# Side-chain swaps in a nanobody against V-type ATP synthase subunit F

Our target is V-type ATP synthase subunit F from Bacillota: MPKYKIAVIGDKDSILGFKTIGVDTYPVTSSEEALAVLKKLAASDCGVIFLTEELAGELEDVVNELNKRFLPAVVLIPNSKGTLGIGIDQIKKNVEKAIGADILFRKEG

Our starting binder is a nanobody, numbered sequentially along its chain: QLQLVESGGGLVQAGGSMRLSCAASRNIRYPTMGWHRQAPGKQRELVAKIFLGLPNYADSVKGRFTISRDNTKNTVYLQMNSLKVEDTAVYYCAAVAFSDAYLYWGQGTQVTVSS

Folding the sequences together gives this model.
């Protein structure tokens, strides 16, 4: 059975730290690359796709269409370039806590 | 087995408010929970979903409905304000656990909005 997967699409510097907590990272340099990754992940069993805000501006219609489905949830996140990355760090911590708690109750099925 | 139990539905006048609740029976983490609805003769549609406190809404309910959750009880809520006759439907709770990507459903609760 496929596992609930969490992915992040964005510039390398903003997303680098997600790898250590079991999030699939997809560094991209343009909205065109981000669109290609979004389409690939939408065809998979991905549960959540994080997308940095600056890439989302040209992809609003695609993001809205994907979010009409229960999965994946496409969630916009701030990048780290304008601040200390506090918003991204908080999301990373919340995901890490959720993954950790699930391990305690997990059953191999 | 995962069981989802909805409550809070019923009859309400247009312009009124109603709050739905859904509790998941297994004490595990649910990264995504949400609500769908199905009106007579229509396909089931997503109303709102929430991933670890981060919500998304259908366009038709934005600004009127609020999804929230209580992680300590594995309970998700849907606050429905400014209700319209068009909101009349059976509302179904949905959830996914980290262990798999399968969508689990509740049995549904009827919401009827009268003019």
């Amino acid at each position: 059975m496929p596992k609930y997967k969490i992915a992040v699409i964005g510039d390398k510097d903003s997303i680098l730290g997600f790898k250590t907590i079991g999030v699939d990272t997809y560094p991209v340099t343009s909205s065109e690359e981000a669109l290609a990754v979004l389409k690939k992940l939408a065809a998979s069993d991905c549960g959540v796709i994080f997308l940095t805000e600056e890439l989302a501006g040209e992809l609003e219609d695609v993001v809205n269409e994907l979010n009409k489905r229960f999965l994946p949830a496409v969630v916009l996140i701030p990048n780290s370039k304008g601040t200390l990355g506090i918003g991204i760090d908080q999301i990373k911590k919340n995901v890490e806590k959720a993954i950790g708690a699930d391990i305690l109750f997990r059953k191999e099925g | 087995q995962l069981q989802l139990v909805e409550s809070g539905g019923g009859l309400v006048q247009a312009g009124g408010s109603m709050r739905l609740s859904c509790a998941a029976s297994r004490n595990i983490r649910y990264p995504t929970m949400g609500w769908h609805r199905q009106a007579p003769g229509k396909q089931r549609e997503l109303v709102a979903k929430i991933f670890l406190g981060l919500p998304n809404y259908a366009d038709s309910v934005k600004g009127r409905f609020t999804i929230s959750r209580d992680n300590t009880k594995n309970t998700v809520y849907l606050q429905m304000n400014s209700l319209k006759v068009e909101d009349t439907a059976v509302y179904y709770c949905a959830a996914v656990a980290f262990s798999d990507a399968y969508l689990y459903w509740g049995q549904g609760t009827q919401v009827t909005v009268s003019s």

Every structure and every effect on binding here is computed rather than measured.

Step 1. We begin with T32L/V96A, which is expected to reduce affinity. In the starting design, our baseline, binder T32 in CDR1 and V96 in CDR3 both rest on target F70 and L71, and T32 hydrogen-bonds to target Y4. Leucine cannot make that bond and alanine is smaller, but the variant has no reliable pose, so the cause stays open.

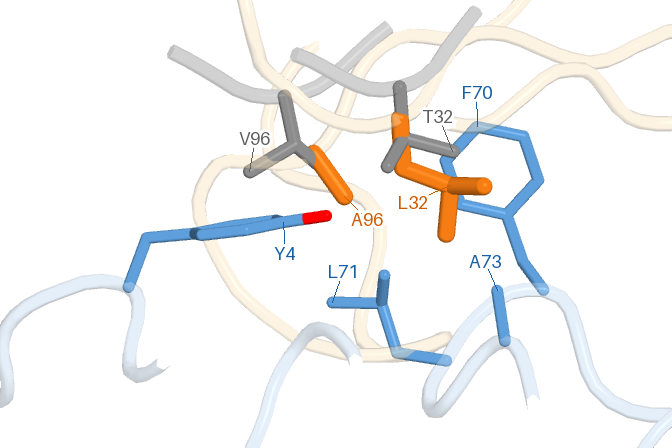
T32L/V96A is overlaid on the baseline pose, with old side chains gray, new ones orange, and target Y4, F70 and L71 blue. Here and below, any dashes link polar atoms that lie close in one sampled model; the discussion ignores those that don't recur across predictions.

Step 2. F51D/F98H underperforms in silico. Binder F51 in CDR2 lies against target Y4, V48 and F50, while F98 in CDR3 meets target Y4, A98, I99 and D102. Polar replacements plausibly suit these largely nonpolar surfaces poorly, though their contacts are uncertain.

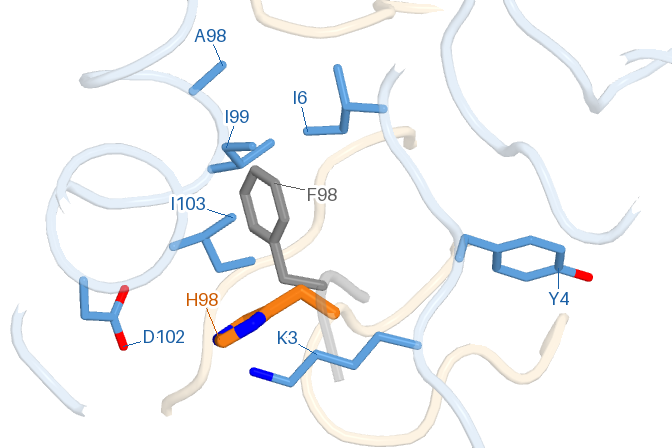
F98H appears beside target Y4, A98, I99 and D102.

Step 3. With T32I/L52R/N56D, predicted affinity is much lower. Binder L52 in CDR2 sits on the target helix at V95 and A98, while binder N56 only grazes the surface. Arginine may be unwelcome on that hydrophobic patch, but with three swaps and no dependable pose, we cannot single it out.

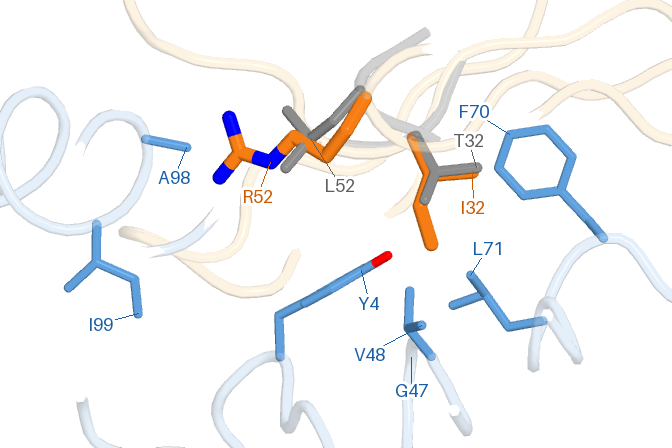
L52R/T32I is overlaid on the baseline pose near target F70, L71 and A98.

Step 4. P31Y/V96A/F98L is predicted to diminish binding sharply. All three original side chains touch target Y4. Enlarging one while shrinking two could upset the fit around that ring, although the model cannot place the variant with confidence.

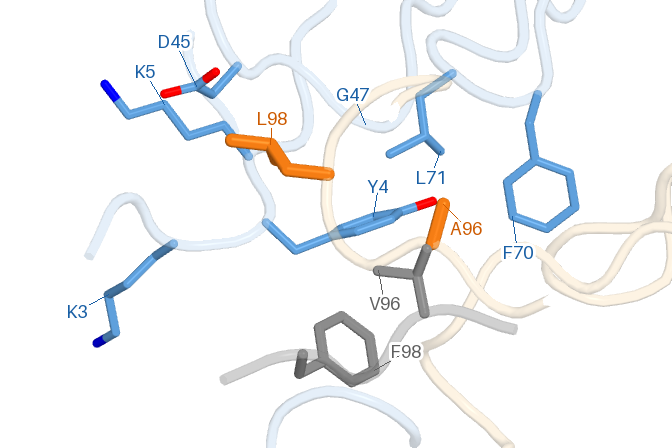
F98L/V96A is superimposed on the baseline pose beside target Y4, F70 and L71.

Step 5. T32E/K49R/F51L is far less likely to bind, by the model. Binder K49 in CDR2 hydrogen-bonds to target N67 and the backbone of R69, F70 and P72. Arginine keeps the charge but may not fit that loop, and glutamate brings a charge to a position beside target F70 and L71. The new contacts are unresolved.

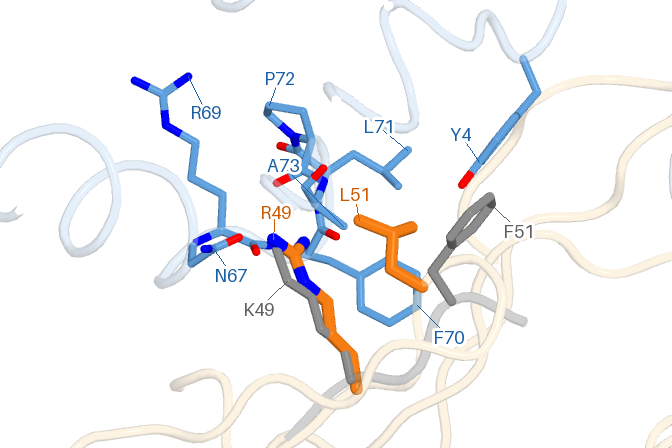
K49R/F51L is laid onto the baseline pose near target N67, R69, F70 and P72.

Step 6. Next comes L54T/F98L, which underperforms badly in silico. In the baseline, binder L54 in CDR2 leans on target V75, and binder F98 lies against target Y4 and I99. Both swaps remove nonpolar surface, and the lost aromatic ring may matter, but there is no trustworthy pose to check.

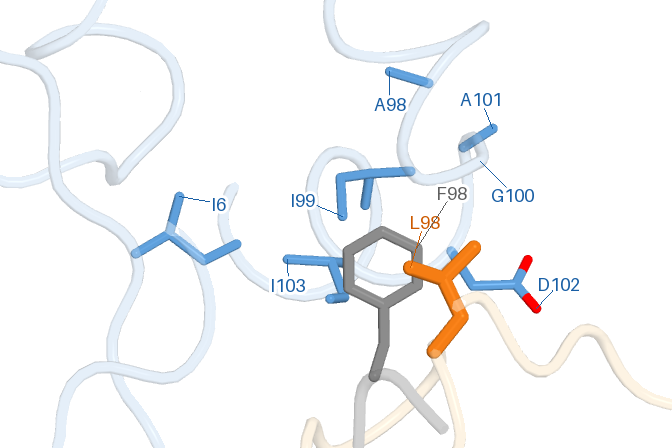
F98L is shown with target I6, A98, I99 and D102.

Step 7. R29Y/P31V/A94K is expected to reduce affinity greatly. Binder R29 and P31 in CDR1 touch target A98 and Y4 respectively, and binder A94 in CDR3 sits against target F70. A long, charged lysine may crowd that ring, though the variant's placement is uncertain.

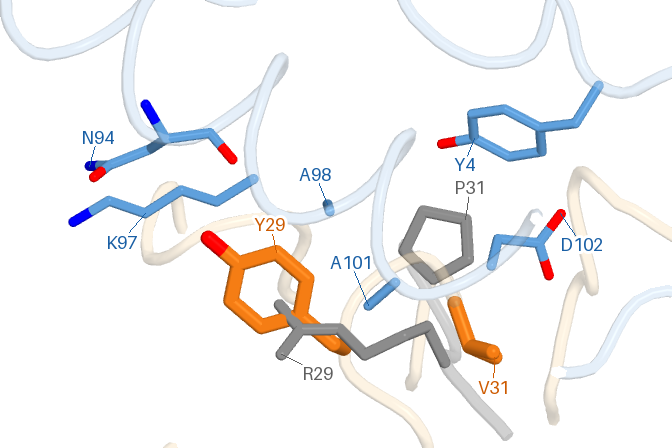
R29Y/P31V is overlaid on the baseline pose near target Y4, A98 and A101.

Step 8. Predicted affinity is lower for R29M/L52M. Both original residues contact target A98, and binder L52 also reaches target V95. Flexible methionine may fit this helix less snugly than branched leucine, but no firm pose supports that guess.

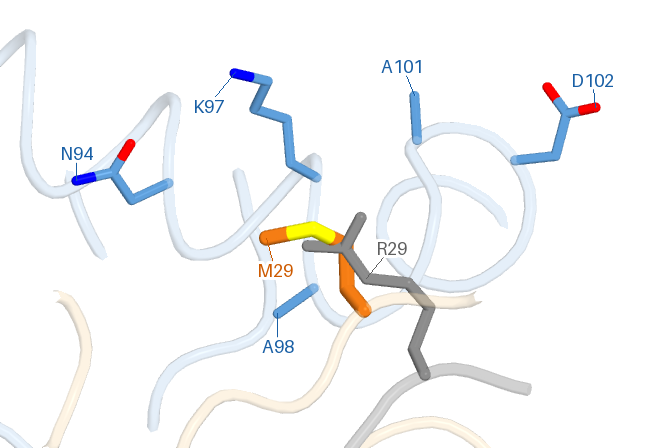
R29M appears beside target K97, A98 and A101.

Step 9. M33Y/V96L/S99M is predicted to diminish binding. Binder M33 and S99 only skim the target, whereas V96 nestles among target Y4, F70 and L71. All three swaps add bulk, so crowding is possible, though the new contacts are unknown.

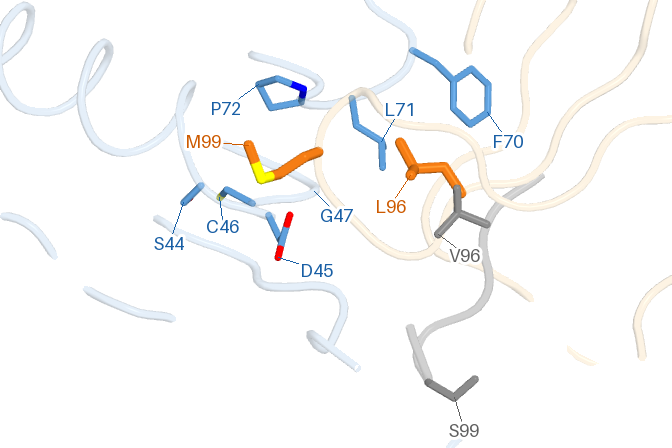
S99M/V96L is superimposed on the baseline pose near target G47, F70 and L71.

Step 10. By the model, R26E/N27W/F51L is less likely to bind. In CDR1, binder R26 has no lasting contact and N27 just brushes target F105. Binder F51 is more engaged, and leucine may cover target V48 and F50 less well, but the variant yields no clear pose.

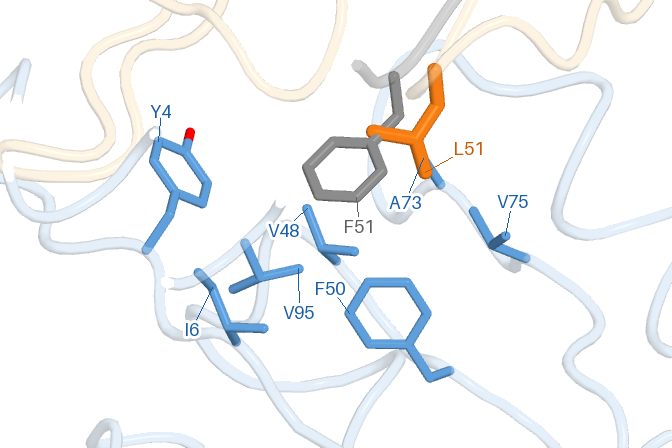
F51L is shown among target Y4, V48 and F50.

Step 11. R29I/V96A/D100E underperforms by a wide margin in silico. Binder R29 lies on target A98 and A101, binder V96 meets target Y4, F70 and L71, and binder D100 in CDR3 hardly reaches the target's N-terminus. Without a credible new pose, these contacts do not explain so large a drop.

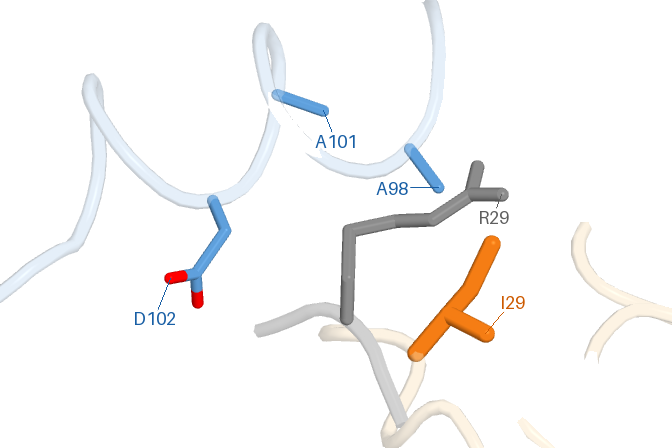
R29I is laid onto the baseline pose beside target A98, A101 and D102.

Step 12. For F51L/N56L/F98M, predicted affinity is far lower. Binder N56 is peripheral, but both phenylalanines press on hydrophobic patches around target Y4. Losing two broad rings is a plausible cause, although we cannot tell where their replacements settle.

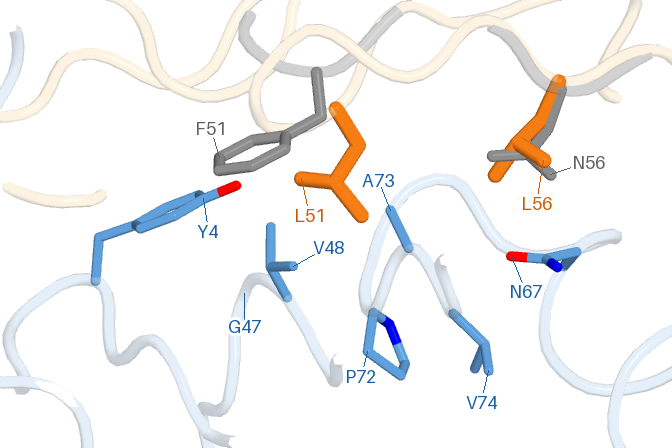
F51L/N56L is overlaid on the baseline pose near target Y4, V48, N67 and V74.

Step 13. N27P/K49H is predicted to diminish binding severely, so the starting design remains our baseline. Histidine is shorter than lysine and mostly neutral, and probably cannot reproduce the hydrogen bonds to target N67 and the adjoining loop. Proline may also constrain CDR1. No reliable pose separates these ideas.

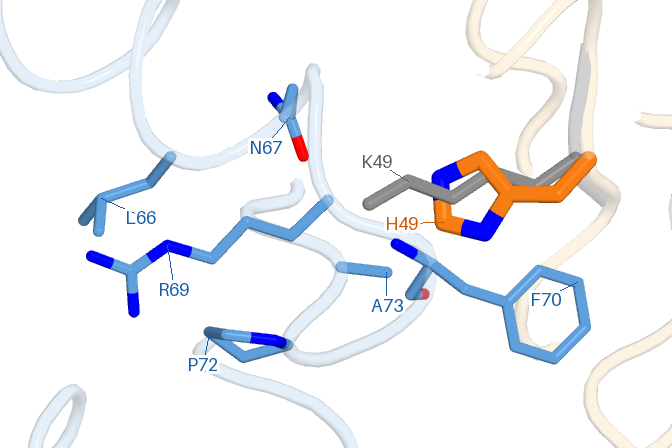
K49H is superimposed on the baseline pose beside target N67, R69, F70 and P72.

Step 14. T32L/L54T/D100E is expected to enhance affinity, and all three swaps enter the baseline. Binder L32 gives up the hydrogen bond to target Y4 but stays on F70 and L71, which plausibly suit a nonpolar side chain. Binder T54 now only grazes target V75, and binder E100 barely reaches target P2. Each swap also appears in an earlier losing combination, so context seems to matter, and none earns the credit alone.

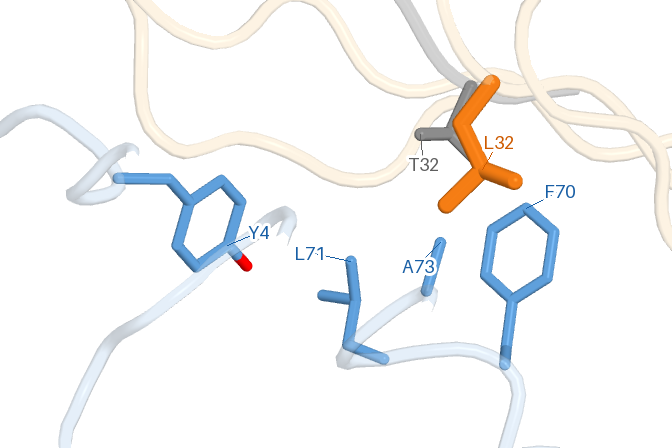
T32L is shown with target Y4, F70, L71 and A73.

Step 15. N56V/Y102R outperforms that baseline in silico, and we keep both swaps. Binder position 56 moves from target N67 to V75, a natural partner for valine, while binder position 102 in CDR3 just brushes target Y4 before and after. The pose also shifts. Binder L32 trades target L71 for A73, framework H36 gains target R69, and framework L46 trades target R69 and F70 for N67. The benefit may come from this resettling as much as from either side chain.

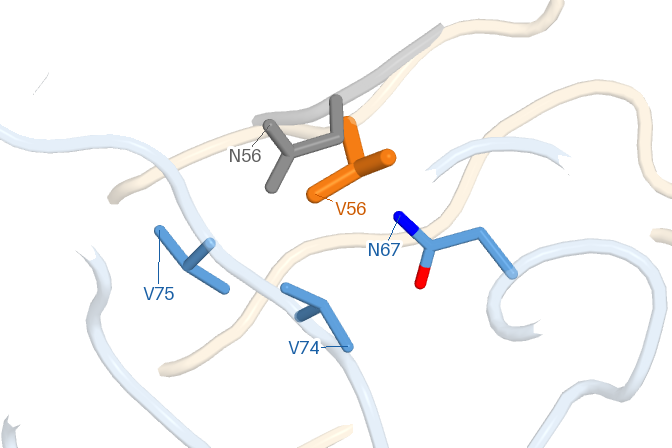
N56V appears near target N67, V74 and V75, with the old binder laid onto the new pose.

Step 16. R29A/V96A/A101G is predicted to boost binding and becomes the baseline. By now binder R29 has no stable contact, whereas A29 tucks against target I103, L104 and R106 and forms a backbone-to-backbone hydrogen bond with R106. Binder A96 keeps target Y4 and L71 but releases F70. Binder G101 sheds packing against target P2, K3 and Y4 while retaining its backbone hydrogen bond to Y4. Elsewhere, binder L32 regains target L71, and binder F51 and V56 lose target I6 and V75 respectively. Smaller side chains may together let the target's C-terminal tail come closer.

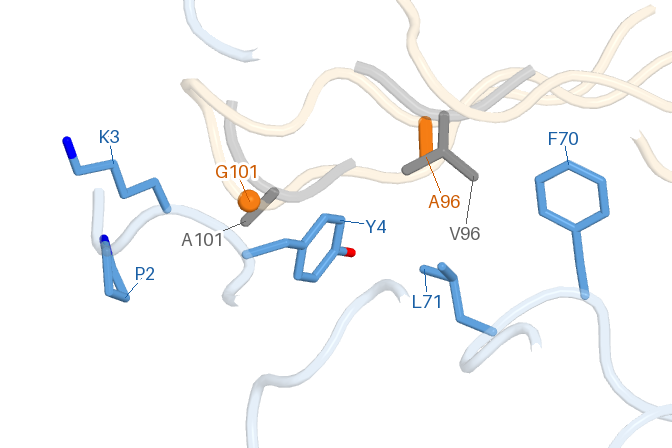
A101G/V96A is shown with target P2, K3, Y4, F70 and L71.

Step 17. With N27R/F51S/L103F, predicted affinity is much lower, and the baseline stands. Binder F51 covers target V48, F50 and L104, whereas S51 only skims target V48, A73 and V75. Binder R27 picks up target F105, and F103 in CDR3 keeps target F70 but loses L71. As the pose shifts, binder S99 gains a hydrogen bond to target D102, but binder H36, L52 and T54 each lose packing. Leaving the hydrophobic strands poorly covered is the likeliest cost, though no variant isolates it.

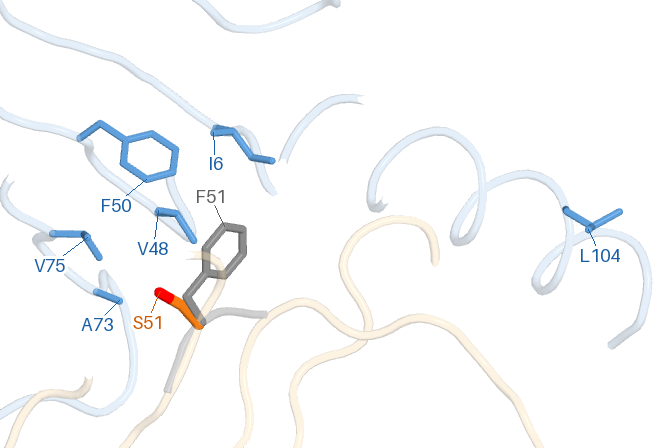
F51S appears among target V48, F50, A73, V75 and L104.

The best design comes from step 16 and carries R29A/T32L/L54T/N56V/V96A/D100E/A101G/Y102R. Its predicted affinity is far higher than the starting design's, and its interface is modelled with confidence.

Here is its sequence: QLQLVESGGGLVQAGGSMRLSCAASRNIAYPLMGWHRQAPGKQRELVAKIFLGTPVYADSVKGRFTISRDNTKNTVYLQMNSLKVEDTAVYYCAAAAFSEGRLYWGQGTQVTVSS

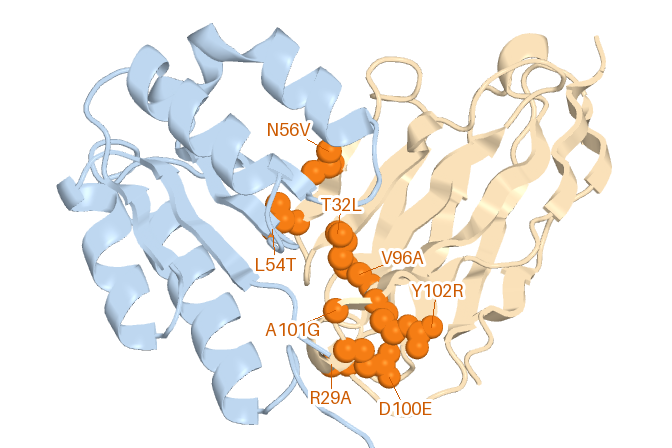
The whole final complex shows the target in pale blue and the binder in pale orange, with side chains that differ from the start as orange spheres.

So what does this target want? Around its F70 loop, the predictions favor a binder with lysine at 49 to donate hydrogen bonds, surrounded by nonpolar L32, A94, A96 and L103 and supported by framework H36 and W105. They favor phenylalanines at binder positions 51 and 98, the first on target V48, F50 and L104 and the second on target Y4, I6 and F105, with binder L52 on the helix at target V95 and A98.

They also favor small residues at binder positions 29, 96 and 101, taken together, with backbone hydrogen bonds to target R106 and Y4. They disfavor combinations that replace binder K49, F51, L52 or F98, disturb P31, or put charge against the hydrophobic patches. Because every swap comes with others, these preferences are inferences about combinations, and a swap from a losing set can still belong in a better one.